The binder covers a surface of the target, a ribosomal protein bS18 alanine N-acetyltransferase from Lachnospiraceae, where strands bearing hydrophobic and polar side chains meet acidic helices and several loops. The starting design is a 91-residue minibinder that reaches this surface with its second and third helices. All structures and changes in binding described here are computed, and none is measured.

Target sequence: MEIRKMEETDIDQVEKIENEIFSMPWTRKDFMDSITNSNQLYVVAVKENEVLGYCGLWNVAGEGQITNVAVKKTVRNQKIGFQMLSYLIKWGMQEKITAFTLEVRESNKPAIHLYKKLGFRAEGLRKNFYEKPKEDAVIMWKYSEDTDINYH

Starting binder sequence: MKEVIKESLEEIKELLEKGENFKEVIRLMTWVFRDMMRMKEVRDEENQSRLYDLKERFMELAVIFGNTGSISEEEIEEFIEIADDLIEILN

Computed backbone of the complex, before any changes:
């Protein structure tokens, strides 16, 4: 299994996964815009030319806002998600990102557990952020200082 | 969803008019774009093109702020224009 930067040739498979997982999926144009934008980082997990999952972020003023985290239903395990997000975070730090943030359903305990293993901490709540069903989002943050070095 | 986003856009405009908390402006605006890109009810072909154009302008302003730590008066005006155009799309 290889973790690498998302490319245009991945997008057909990425879109299929997106449509299977999300009730309000991104379009092909959204993914094309993302991979052609220098401030957006997108990653795929690939095995034998099959995309197994993807994730990405928007680098906004040195803060990485994670936008998508998806693994195919047939191969779901936290190891693929962990490996993709580890790659994304490492790449983001190379791009001078100093903090990372994401939203997750309060009820999604497996995802919250995964994010905590990656060094994210729950720091806030957005009430009724999710629909179908209505649910609060936990806002989680990871700071590059917490894992490593003094930037001074 | 529309009303929460409109409230965020009004908060953004208030912060910009006061000349305060530009980092919070950028965070709020980023959330607005992420939310609107998933809203089918505002994403007809015309609005989708407008959203992409506005997002590109926003991201360029965010890069300037990230590099300099400040926002000029012309850049504040452009942020407000972006916020107003987003409100228009929501109407």
């Amino acid at each position: 299994m290889e973790i690498r930067k998302m490319e245009e040739t991945d997008i057909d498979q990425v879109e299929k996964i997106e449509n299977e997982i999300f009730s309000m999926p991104w379009t092909r144009k959204d993914f094309m815009d993302s991979i052609t934008n220098s401030n957006q980082l997108y990653v795929v997990a690939v095995k034998e030319n099959e995309v197994l999952g993807y994730c990405g972020l928007w680098n906004v003023a040195g803060e990485g806002q994670i936008t998508n985290v998806a693994v195919k239903k047939t191969v779901r395990n936290q190891k693929i998600g962990f490996q993709m997000l580890s790659y994304l975070i490492k790449w983001g730090m190379q791009e001078k990102i100093t903090a990372f943030t994401l939203e997750v359903r309060e009820s999604n305990k497996p995802a919250i557990h995964l994010y905590k293993k990656l060094g994210f901490r729950a720091e806030g709540l957005r009430k009724n952020f999710y629909e179908k069903p209505k649910e609060d989002a936990v806002i989680m943050w990871k700071y590059s200082e917490d894992t490593d070095i003094n930037y001074h | 969803m529309k009303e929460v986003i409109k409230e965020s856009l009004e908060e953004i405009k208030e912060l910009l008019e006061k000349g305060e908390n530009f980092k919070e402006v950028i965070r709020l605006m980023t959330w607005v774009f992420r939310d609107m890109m998933r809203m089918k009810e505002v994403r007809d072909e015309e609005n989708q093109s407008r959203l992409y154009d506005l997002k590109e302008r926003f991201m360029e302003l965010a890069v300037i702020f990230g590099n300099t730590g400040s926002i000029s008066e012309e850049e504040i005006e452009e942020f407000i224009e972006i916020a107003d155009d987003l409100i228009e799309i929501l109407n």

The binder's second helix lies across the target's Trp58 and Val60 and extends arginines toward Glu18, Glu63 and Glu103. Its third helix runs from the target's Asp30 and Asp33 to Ala61. Each mutant is compared with the parent sequence, meaning the best design up to that point.

The way I see it, R38P is a non-event for predicted binding. In the binder's second helix, Arg38 forms a salt bridge with the target's Glu18, hydrogen-bonds to the Met24 backbone and rests against Trp26. Proline keeps only a nonpolar contact with Met24. The contacts do not explain why losing so much, and putting proline in a helix, costs so little. The parent sequence stays.

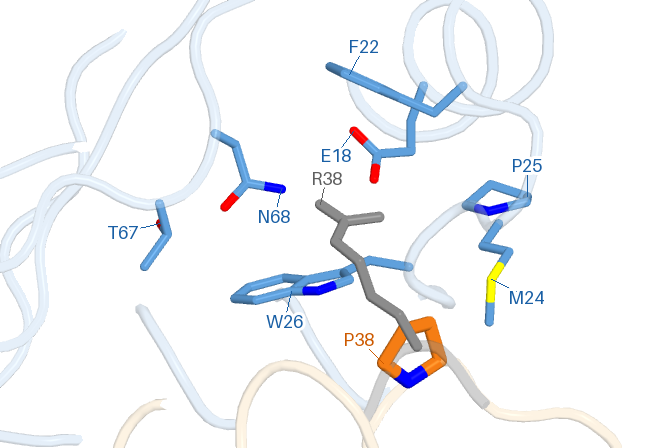
R38P near Glu18, Met24 and Trp26, with the old side chain in gray, the new one in orange and the target's residues in blue. Dashes in these pictures mark polar contacts in a single prediction; the description keeps to bonds found in a majority of the models.

When it comes to R34A+G66A, modelled binding gets worse. The binder's Arg34, in the second helix, lies against the target's Trp58 and Thr67, hydrogen-bonds to Gln65 and the Ile66 backbone, and pairs with Glu103. Alanine hardly reaches this pocket, while Ala66 in the third helix adds a contact with the target's Ala61. The emptied pocket is the likelier cause, though the substitutions are not tested separately. Both are dropped.

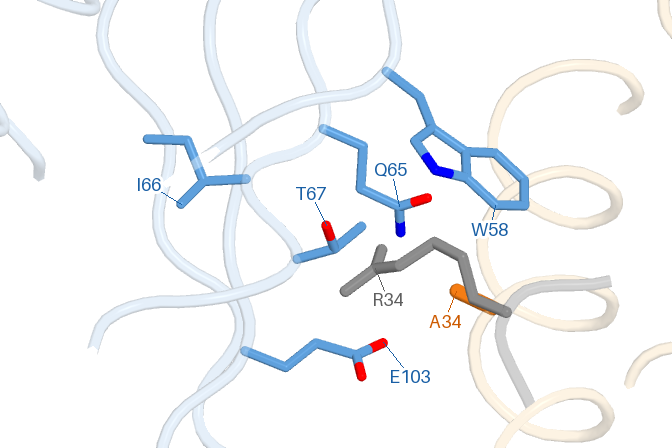
R34A with the target's Trp58, Gln65, Ile66, Thr67 and Glu103.

In terms of predicted binding, Y52S+K55L is neither a gain nor a loss. In the third helix, serine gives up Tyr52's hydrogen bonds to the target's Asp30, and leucine gives up Lys55's salt bridge to Asp33 while still touching Trp58. A new hydrogen bond from the binder's Gln48 to the target's Thr27 may partly compensate. Neither substitution is kept.

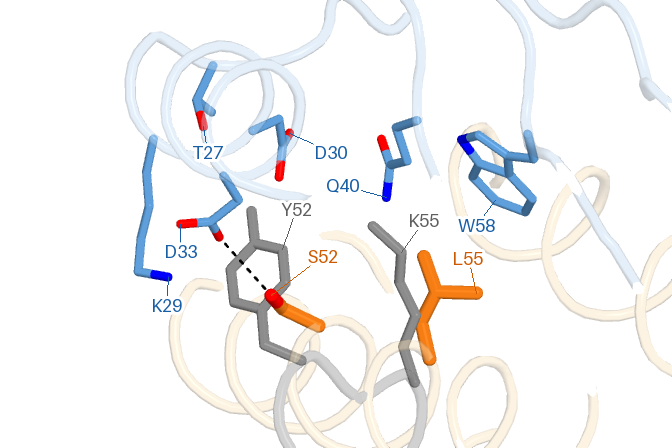
Y52S+K55L with the target's Lys29, Asp30, Asp33 and Trp58.

As I read the prediction, R27E+R38I is a large loss for binding. The mutant cannot be placed reliably on the target, so there are no new contacts to inspect. In the second helix, the binder's Arg27 normally pairs with the target's Glu63 and leans on Trp141, and glutamate there would bring like charges together. Since position 38 tolerates proline, I suspect this charge reversal, but isoleucine may contribute. The pair is discarded.

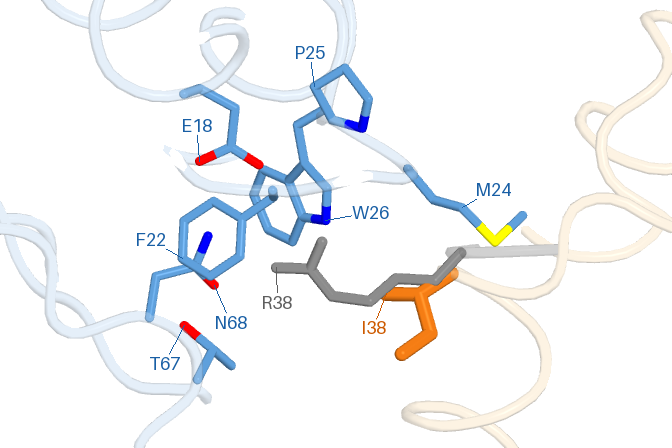
R38I with the target's Glu18, Met24 and Trp26.

With D35V, computed binding stays about where it was. The second helix loses the salt bridge from Asp35 to the target's Arg126, and valine only grazes Phe129. The binder's Trp31 gains contact with Phe129 but loses its hydrogen bonds to Gln65 and Glu103. The salt bridge appears dispensable, and the parent sequence is unchanged.

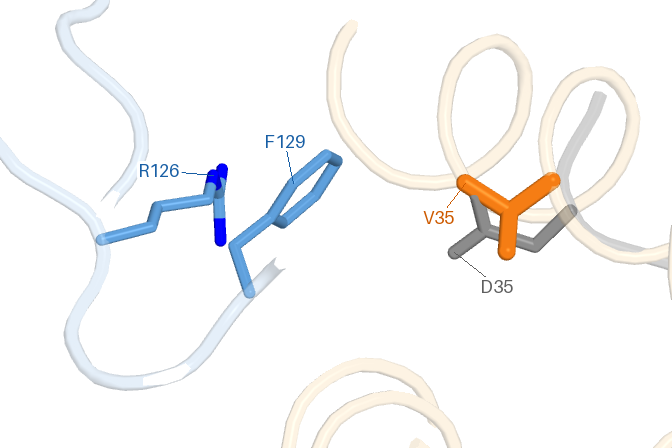
D35V with the target's Arg126 and Phe129.

For predicted binding, R38A+K55R is a long step backward, and the complex has no dependable modelled arrangement. Alanine cannot make Arg38's salt bridge to the target's Glu18, and arginine keeps Lys55's charge but puts a bulkier group beside Asp33 and Trp58. Both positions have tolerated other replacements, so the old contacts do not settle whether one substitution or the combination is responsible. Neither carries forward.

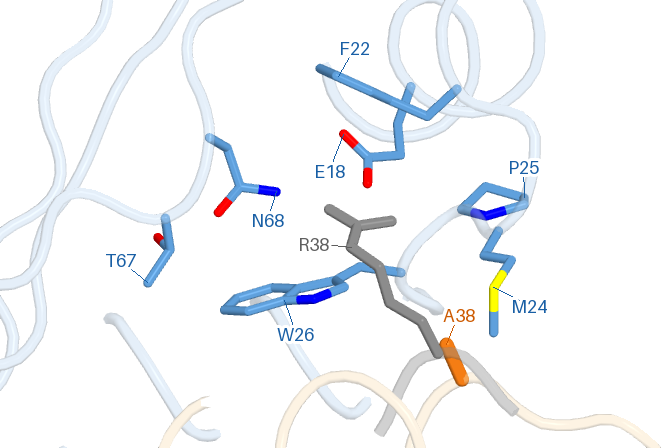
R38A with the target's Glu18, Phe22, Met24 and Trp26.

To my eye, R34K is a large gain for predicted binding. Lysine keeps arginine's contacts with the target's Trp58 and Thr67, the hydrogen bond to the Ile66 backbone and the salt bridge to Glu103, while dropping the hydrogen bond to Gln65. No added contact accounts for the gain. Perhaps the compact ammonium tip fits the pocket more easily than a broad guanidinium group. This mutant becomes the parent sequence.

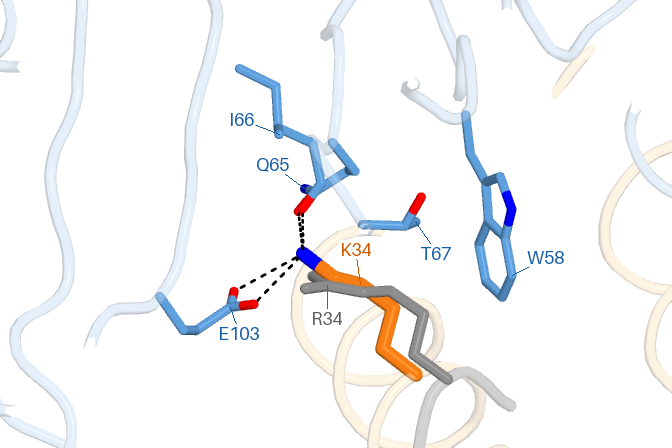
R34K with the target's Trp58, Gln65, Ile66, Thr67 and Glu103.

Turning to D35S+M59F, modelled binding gets better. The binder's Asp35 touches the target's Phe129 in this parent sequence, whereas serine makes no lasting contact. In the third helix, Phe59 keeps methionine's contacts with the target's Trp58 and Val60 and also reaches Asn39. An aromatic ring plausibly covers this patch more fully, although serine's share of the gain is unknown. Both substitutions carry forward.

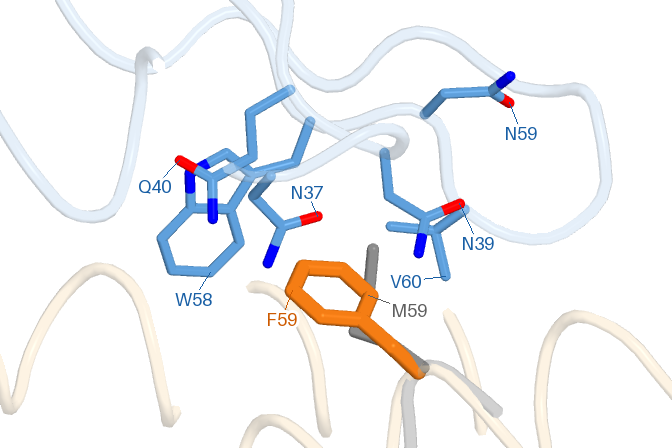
M59F with the target's Asn39, Trp58 and Val60.

As for V4I+Y52F, predicted binding is level with the parent sequence. Ile4 in the first helix reaches the target's Asn128, which valine only brushes. Phe52 still touches Asp33 but loses tyrosine's hydrogen bonds to Asp30. The binder's Lys55 also loses its salt bridge, while its Glu56 gains a hydrogen bond to the target's Asn37. These changes may cancel or may each matter little, and the pair is not adopted.

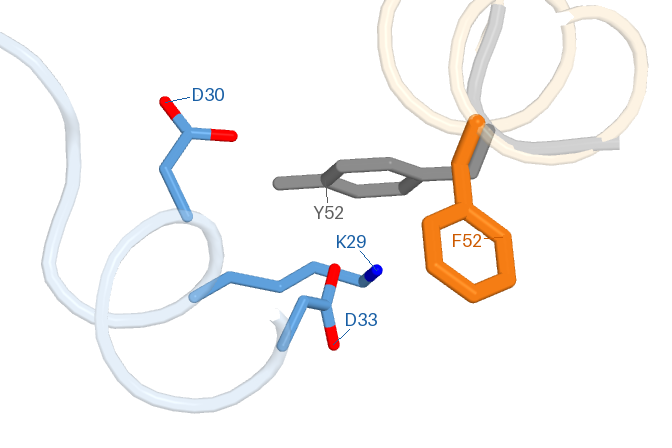
Y52F with the target's Lys29, Asp30 and Asp33.

The way I see it, F59H is a loss for predicted binding. Histidine still touches the target's Trp58 but no longer meets Val60 or Asn39, and the binder's Lys55 loses its salt bridge to Asp33. This single substitution suggests that a ring is not enough, and that the patch prefers a larger, less polar side chain. Phe59 stays.

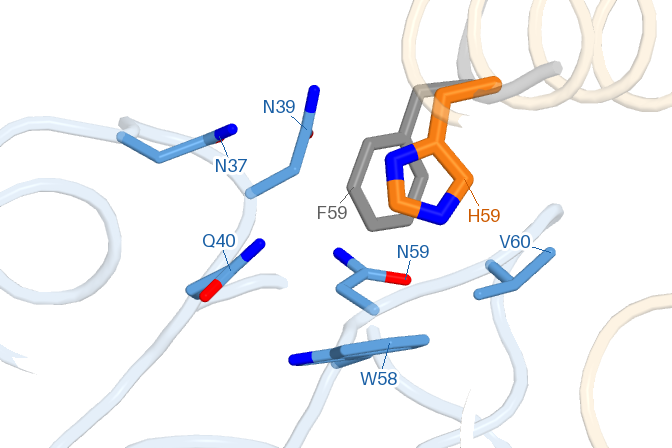
F59H with the target's Asn39, Trp58 and Val60.

When it comes to K34M+A62M, computed binding gets worse. Met34 lies against the target's Trp58, Gln65 and Thr67, but cannot pair with Glu103 or donate a side-chain hydrogen bond to the Ile66 backbone. Met62 in the third helix adds contact with the target's Val60 and Ala61, while the binder's Phe59 loses Val60 and its Arg27 loses the bridge to Glu63. The missing charge at 34 is a plausible cause, as is crowding by Met62. Both are dropped.

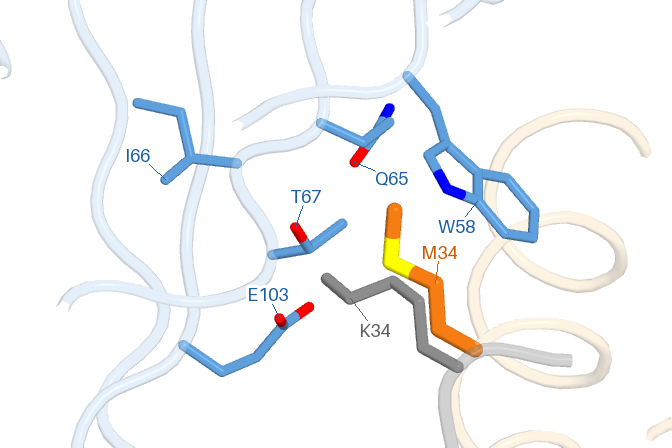
K34M with the target's Trp58, Gln65, Ile66, Thr67 and Glu103.

In terms of predicted binding, R27Q+K40M is a step backward. Glutamine only skims the target's Glu63 and Trp141, where arginine supplies a salt bridge and close packing. Met40, in a binder loop, makes firmer contact with the target's Met24 than lysine does. The result fits a need for positive charge at 27, though neither mutant at that position changes it alone. The parent sequence stands.

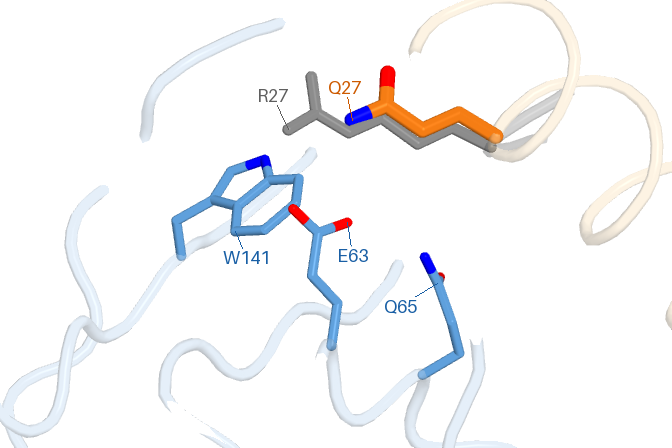
R27Q with the target's Glu63, Gln65 and Trp141.

I read F33M+K55S as a loss for modelled binding. Met33 in the second helix still touches the target's Trp58, but Ser55 loses both Trp58 and Asp33, and the binder's Tyr52 loses its hydrogen bonds to Asp30. Leucine at 55 keeps the Trp58 contact and is tolerated, so covering that ring may matter more than the salt bridge. Removing the aromatic ring at 33 could also contribute. Neither substitution is kept.

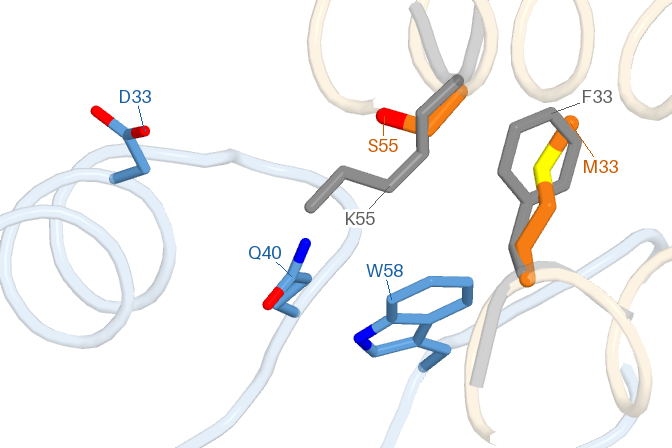
F33M+K55S with the target's Asp33, Gln40 and Trp58.

With K23R+V63D, predicted binding gets better. In this parent sequence, Lys23 of the second helix has no persistent partner, whereas arginine pairs with the target's Glu63 and hydrogen-bonds to the Ala61 backbone. In the third helix, Asp63 turns valine's glancing contact with the target's Asn39 into a hydrogen bond. Both supply polar partners that suit their surroundings, so either could explain the gain. This mutant becomes the parent sequence.

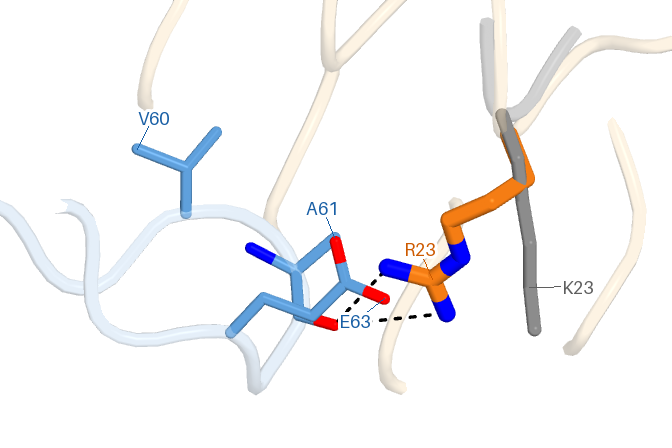
K23R with the target's Val60, Ala61 and Glu63.

For computed binding, M1W+R43Y is a step backward. At the binder's N-terminus, Trp1 trades methionine's contact with the target's Phe129 for packing and a backbone hydrogen bond with Glu131. Tyr43, in a binder loop, loses arginine's salt bridge to the target's Asp30 and finds no stable partner. The binder's Lys40 takes up that bridge, but its Met37 and Tyr52 lose contacts nearby, so a disturbed Asp30 region may be the cost. Both substitutions are dropped.

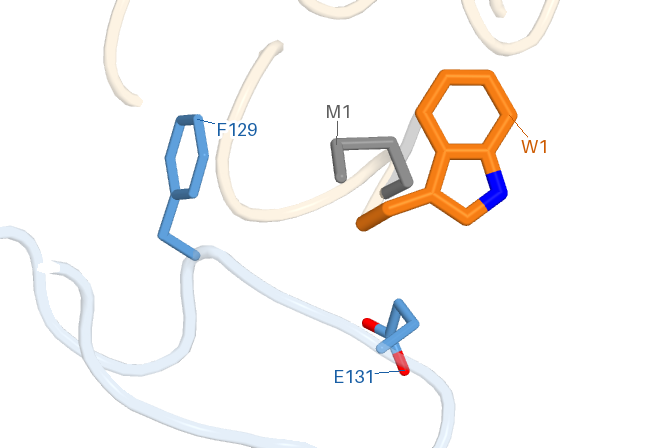
M1W with the target's Phe129 and Glu131.

As I see it, W31F+Q48H is a non-event for predicted binding. Phe31 in the second helix keeps tryptophan's contacts with the target's Arg126 and Phe129 and adds Glu103, so a smaller ring seems adequate. His48 in the third helix gains a hydrogen bond to the target's Asp30, while the binder's Tyr52 loses its bond to that residue's backbone. The parent sequence stays.

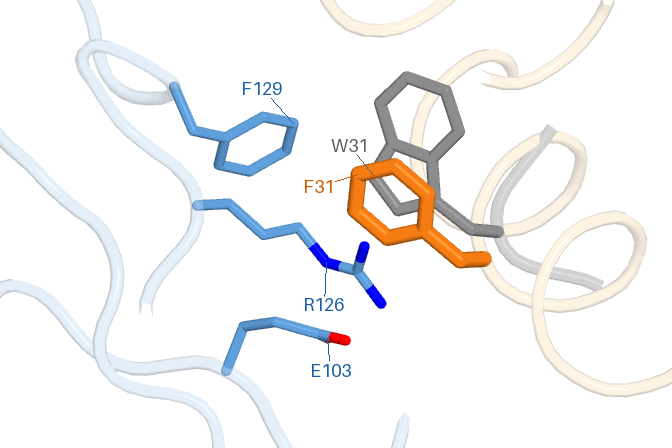
W31F with the target's Glu103, Arg126 and Phe129.

The best design overall carries K23R+R34K+D35S+M59F+V63D. It has a confidently modelled interface and is predicted to bind far better than the starting design.

Final binder sequence: MKEVIKESLEEIKELLEKGENFREVIRLMTWVFKSMMRMKEVRDEENQSRLYDLKERFFELADIFGNTGSISEEEIEEFIEIADDLIEILN

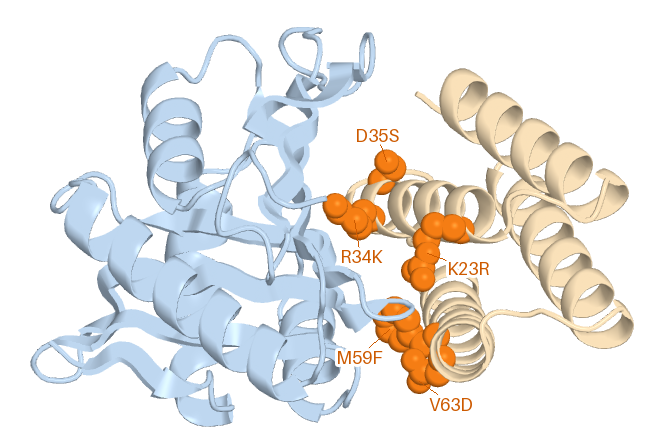
The final complex, with the target in pale blue, the binder in pale orange and the side chains that differ from the start as orange spheres.

On this target, the predictions most clearly favor lysine at binder position 34, reaching past the target's Trp58 to Glu103 and the Ile66 backbone. They also favor hydrophobic cover over the target's Trp58 and Val60, with phenylalanine preferred to histidine at binder position 59, and Phe33 and a long side chain at 55 alongside. Evidence from paired substitutions supports arginines at 23 and 27 facing the target's Glu63, a hydrogen-bond acceptor at 63 facing Asn39, and Arg43 facing Asp30.

Binder positions 31, 35 and 52 appear more permissive. Arginine is the cautious choice at 38, since proline is tolerated but both double mutants there are predicted to bind far worse. The predictions argue against removing the positive charge at 27 or 34, putting a small or polar side chain over the target's Trp58 and Val60, and assuming that extra nonpolar contact at the edge will make up for a lost salt bridge.